Researcher: The target is a YqeY-like protein, with this sequence: MLIKQIKSDQEDARRAKAALTATLLTTLIGEAMMVAKNDQREAPTDDEVKEVIGRFVKGIRDTRAALEKAGTPADDPRLVTLEEERLVLVRYLPQQLTEAELTSIVTGILEADAKADMKSVMSALKGKYAGQYDGKLASTIVKKALGL

The starting minibinder is: SSITREELKEKLEKGIAKIKDEKIRKEVKESFDENFDNLSDETFSAFQGVYEMYRFMGYSEEEIEERMVPAWKILIM

Predicted complex (target, then binder):
């Protein structure tokens, strides 16, 4: 069970005095257990835990975007901390494709199919990589690769 | 902004008071009364981190009061 792994990792982080990880996982465990409690169950399912992690990752992404829009330099401690937190969380999710990896995959699809269009490329991505990429980012990459 | 020790104490007291199950409420209250005044700076910083994360997520102060109890159970109990 994913929640049991996260609880074990939280205990390891506390023993290692990895304060950032310990605090982050404490908050995550609390939220995931609330989901189960609200449905009168003793433990969250793996899918429920992943959904909670996704909410945390989205919150981190939105805060990073706001700080960057406000002109915060890339080496600001707040941005460094946000990236560190993101990296801890995404290890519990299916491997997320980077923008570079997604671009490489899209390019490969186009090289293999000269008649590829927006629908066929998006369908091919969904068929093999569902849940491993942001749909809006993928759409943007595919449009650029098709010259649209 | 950082929560102070006094503010954290108030949040936990309010959260504990909201626990509906009398047996659980007493157990958490005893742990709180026994340990709160002697929290190390490291452990207090962990509670600050949890509070700041909930503020970051957009929770109200009342919602945070409720969520500090699970954090107490994880970090202390």

Modeller: All structures and outcomes here are computed predictions, with no binding measurements behind them.

Researcher: The first design swaps the binder's K to E at position 20, a loop residue with no steady target contact. What happens?

Modeller: Predicted binding is unchanged. E20 also stays clear of the target, which probably explains why reversing the charge matters so little. The start remains the running best.

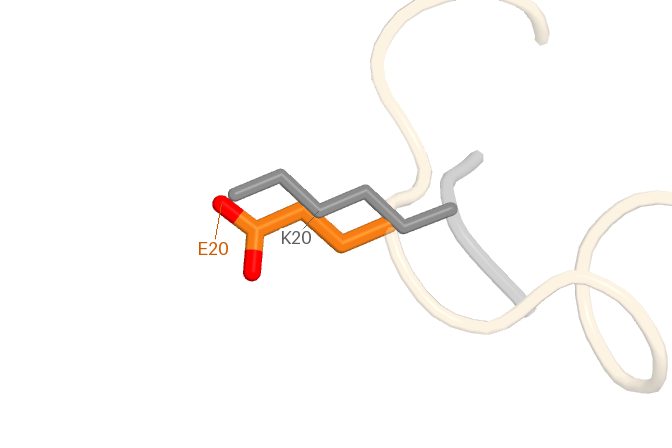
K to E at position 20, with the old side chain gray and the new one orange; target residues, blue when drawn, are too distant to appear. Each close-up shows one of several predicted models, with close polar atoms joined by dashes; the text follows the consensus of the predictions, so the two can differ.

Researcher: Next come E to G at position 42 and I to V at position 74. E42 forms a salt bridge with target K17, while I74 rests against target T26 and I29 and has a backbone hydrogen bond to R14.

Modeller: The pair is predicted to be harmless, but brings no gain and is not kept. The salt bridge and hydrogen bond disappear, and several other contacts shift. V74 still meets T26 and I29, so a smaller hydrophobic residue seems adequate there.

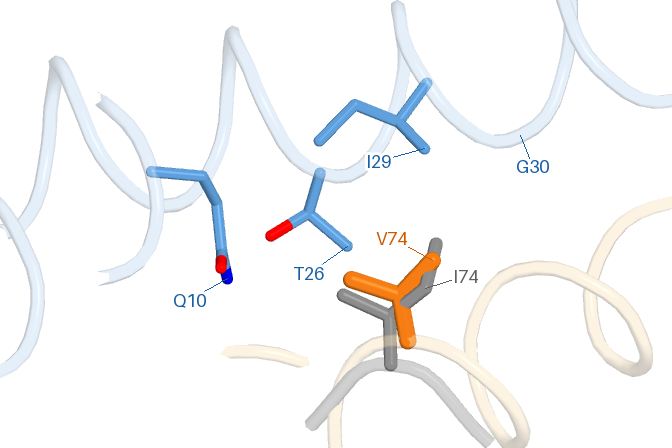
I to V at position 74, with target Q10, T26, I29 and G30.

Researcher: What about R to I at position 67 with L to Y at position 75? R67 pairs with target E31 and touches M34; L75 touches target T26 and has a backbone hydrogen bond to R14.

Modeller: Predicted affinity decreases, and the binder can no longer be placed reliably. Losing a salt bridge or crowding in a ring could be responsible, but the two swaps cannot be separated.

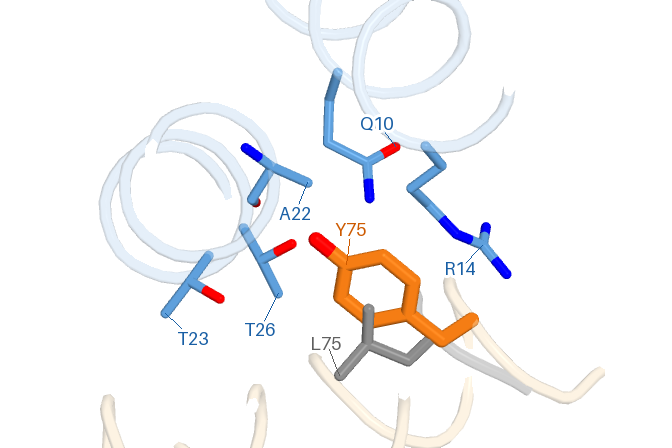
L to Y at position 75, overlaid on the earlier design's pose, with target Q10, R14, A22, T23 and T26.

Researcher: And I to N at position 74 alone, replacing the side chain against target T26 and I29?

Modeller: That is predicted to be harmful. The pose is too uncertain to read contacts from, but polar asparagine probably suits this spot less than hydrophobic isoleucine or valine.

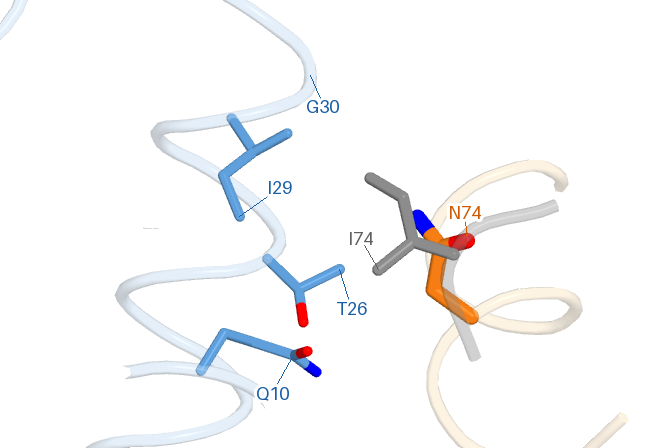
I to N at position 74, with target Q10, T26, I29 and G30.

Researcher: The binder's loop residue Y59 hydrogen-bonds to target E31. What does Y to L at position 59 do?

Modeller: Predicted affinity stays about level, so the start is still the running best. L59 makes no lasting contact. The bond may be dispensable because binder Y54 and R67 also engage E31.

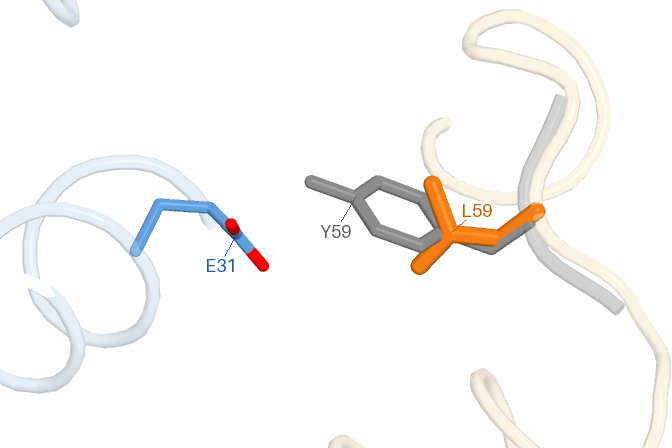
Y to L at position 59, beside target E31.

Researcher: In the binder's third helix, F56 lies against target G59, I60 and T63. How does F to R at position 56 fare?

Modeller: Predicted affinity increases greatly, making this the running best. R56 touches target T63 and L82 and forms a salt bridge with E85, while binder M53 picks up target T23. Arginine's long stem probably preserves some packing while its charged tip reaches an acid that phenylalanine cannot pair with.

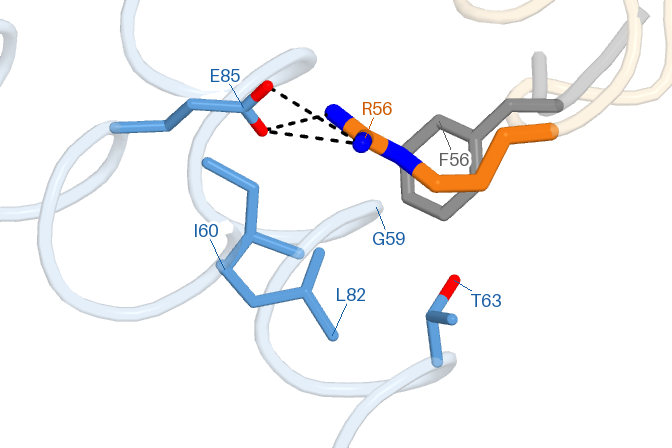
F to R at position 56, with target G59, I60, T63, L82 and E85.

Researcher: From there, what about R to T at position 56, replacing the residue that reaches target T63, L82 and E85?

Modeller: Predicted binding is reduced, so R56 stays. T56 touches target I60 and has a backbone hydrogen bond to T63, but this short, neutral residue gives up the E85 salt bridge, the likely cost.

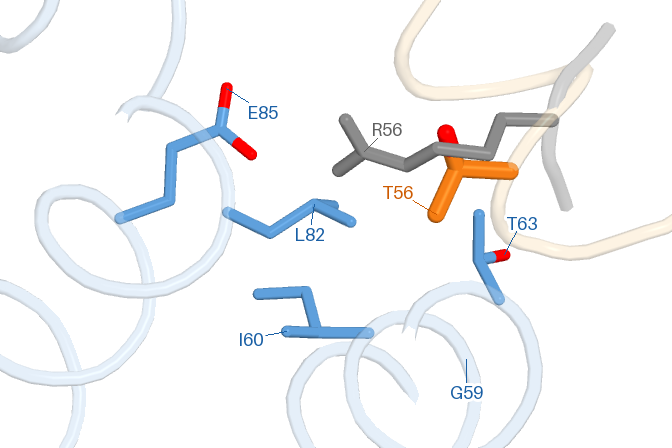
R to T at position 56, with target G59, I60, T63, L82 and E85.

Researcher: The next design combines E to D at position 42 with G to T at position 49. E42 pairs with target K17, and G49 only grazes target T23.

Modeller: Predicted affinity decreases sharply. D42 loses K17, T49 presses against T23, and binder V50 comes away from target T26. Losing K17 is tolerated in the design with G42, so added bulk at 49 may be displacing the helix, though neither swap is tested alone.

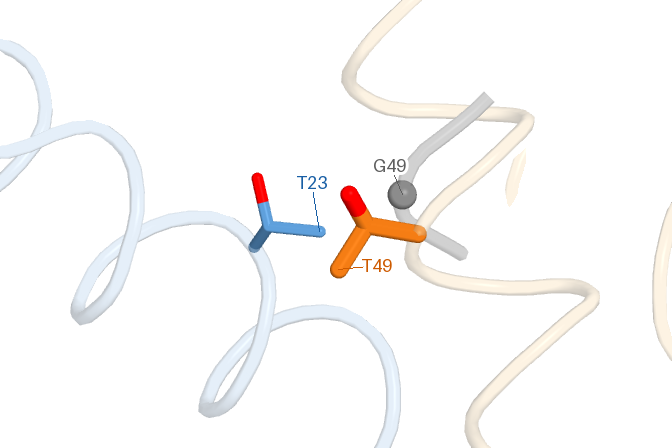
G to T at position 49, beside target T23.

Researcher: Now A to E at position 46, with R back to F at position 56. A46 just brushes target T23, while R56 contacts target T63, L82 and E85.

Modeller: Predicted binding is improved, and this becomes the running best. E46 forms a salt bridge with target R14; binder F56 touches T63 and L82 without reaching E85. This design differs from the start only at 46, so its advantage over the start belongs to E46, probably through that charge pair.

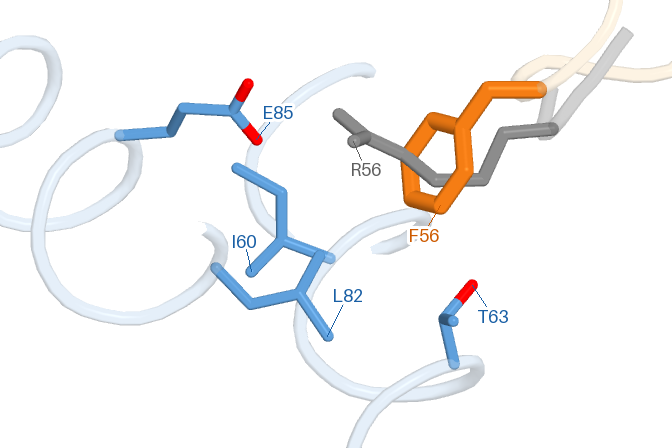
R to F at position 56, with target I60, T63, L82 and E85.

Researcher: What about E to L at position 42, replacing the salt bridge partner of target K17?

Modeller: The swap is predicted to be harmless, though it is not carried forward. L42 lies against K17, presumably along its hydrocarbon stem. Again, this salt bridge appears to add little.

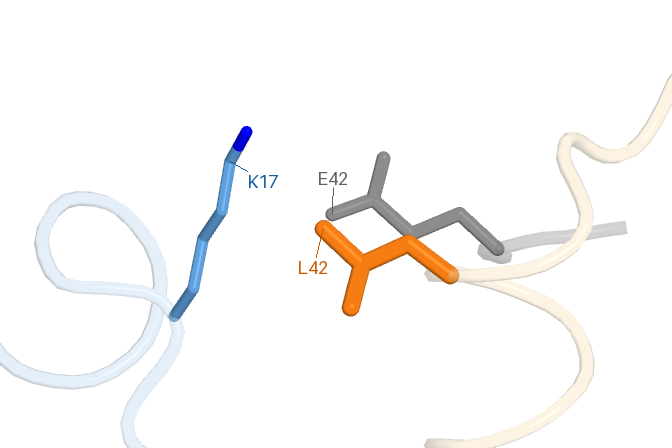
E to L at position 42, beside target K17.

Researcher: In the binder's fourth helix, take P to M at position 70 and A to T at position 71. P70 scarcely reaches target G30, and A71 has no steady contact.

Modeller: Together they are predicted to be helpful, and both enter the running best. M70 spreads across target G30, M33 and M34, while T71 skims T26. Binder E66 gains target M34 and a salt bridge with K37, although binder R67 leaves M34 and I74 leaves T26. Methionine covering a hydrophobic patch is a plausible reason, but neither swap is isolated.

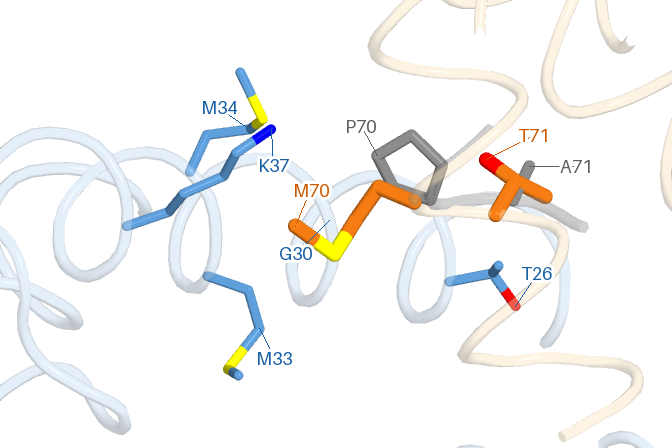
P to M at position 70 and A to T at position 71, with target T26, G30, M33, M34 and K37.

Researcher: And I to L at position 3 with I to E at position 24? Neither isoleucine holds a target contact.

Modeller: Predicted binding is essentially unchanged, and neither is kept. L3 stays off the target. E24 pairs with target K37 while binder E66 loses it, so one salt bridge may simply replace another.

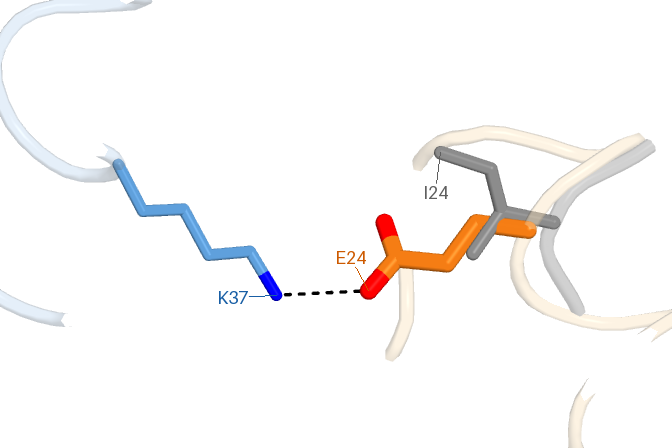
I to E at position 24, beside target K37.

Researcher: Next are V to F at position 50 and M to R at position 53. V50 sits against target T26, and M53 against target L24 and T27.

Modeller: Predicted binding is strongly reduced. F50 touches target T23 and T26; R53 keeps T27, loses L24 and pairs with E85. Meanwhile binder Y54 loses its hydrogen bond to target E31, and binder F56 leaves T63. The larger residues probably disturb how the helix sits, despite the new salt bridge, though either swap could be responsible.

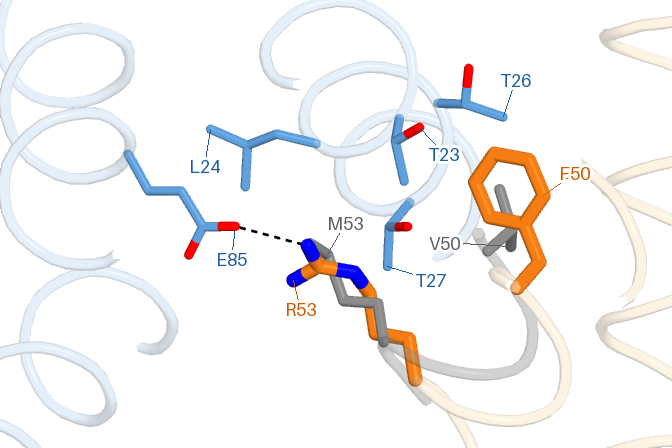
V to F at position 50 and M to R at position 53, with target T23, L24, T26, T27 and E85.

Researcher: In the running best, binder F56 touches target T63. What does F to T at position 56 do here?

Modeller: Predicted affinity hardly moves, and F56 stays. T56 has no steady contact, suggesting the ring contributes little. That fits the earlier threonine design, where the residue replaced is an arginine paired with target E85.

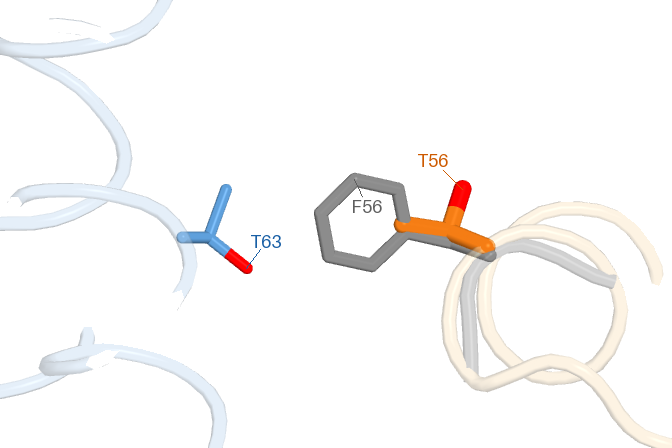
F to T at position 56, beside target T63.

Researcher: How about I to Y at position 74, where isoleucine now rests on target I29?

Modeller: That is predicted to be very harmful. Y74 keeps I29, reaches target K7 and Q10, and hydrogen-bonds to Q10, but binder L75 loses target R14. The added contacts do not explain the drop; the ring may be too bulky for a site that accepts isoleucine and valine.

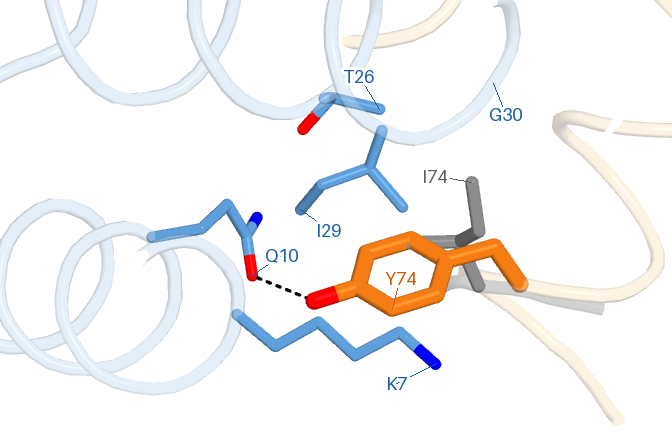
I to Y at position 74, with target K7, Q10, T26, I29 and G30.

Researcher: And E to I at position 66? E66 touches target M34 and forms a salt bridge with K37.

Modeller: Predicted binding is unchanged, so the running best stands. I66 keeps M34 without the salt bridge, which suggests that this charge pair is optional.

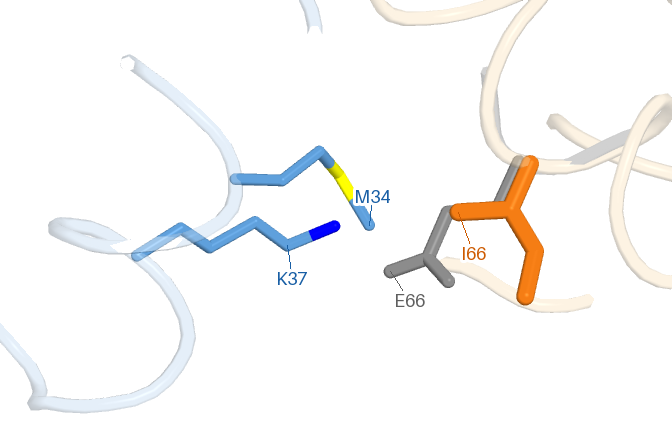
E to I at position 66, with target M34 and K37.

Researcher: Which design ranks highest overall?

Modeller: The one carrying A to E at position 46, P to M at position 70 and A to T at position 71. Its predicted binding is greatly improved over the start, with a confidently modelled interface. Its sequence is: SSITREELKEKLEKGIAKIKDEKIRKEVKESFDENFDNLSDETFSEFQGVYEMYRFMGYSEEEIEERMVMTWKILIM

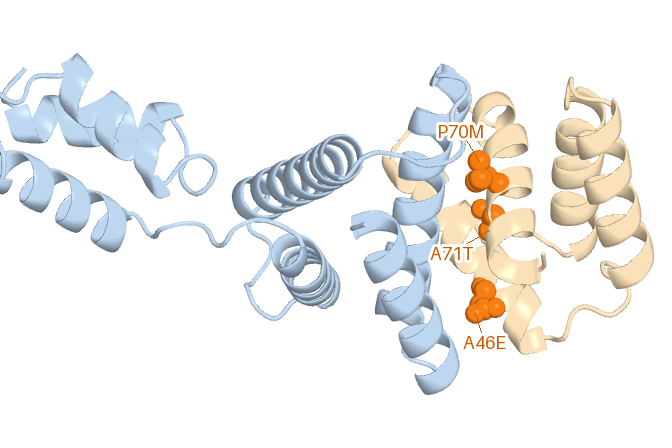
The final complex, with the target pale blue, the binder pale orange and side chains that differ from the start as orange spheres.

Researcher: What does this target want from a binder?

Modeller: The predictions favor the binder's third and fourth helices lying along the target's helical surface. Binder V50, M53, Y54, I74 and L75 cover target L24, T26, T27 and I29, binder M57 meets the target's F56, and binder Y54 and R67 engage target E31. They also favor glutamate at 46, facing target R14, and methionine at 70, over target G30, M33 and M34, tested only alongside threonine at 71. Arginine at 56, facing target E85, is predicted to help too, but is untested with E46.

Position 74 appears to need a modestly sized hydrophobic side chain, so avoid asparagine or tyrosine there. The predictions also disfavor the binder combinations D42 with T49, F50 with R53, and I67 with Y75, each of which adds bulk near target T23 or T26. Positions 42, 59 and 66 can give up their polar contacts at little predicted cost. Overall, the predictions favor preserving the close central fit and placing complementary charge beside it, toward target R14 or E85.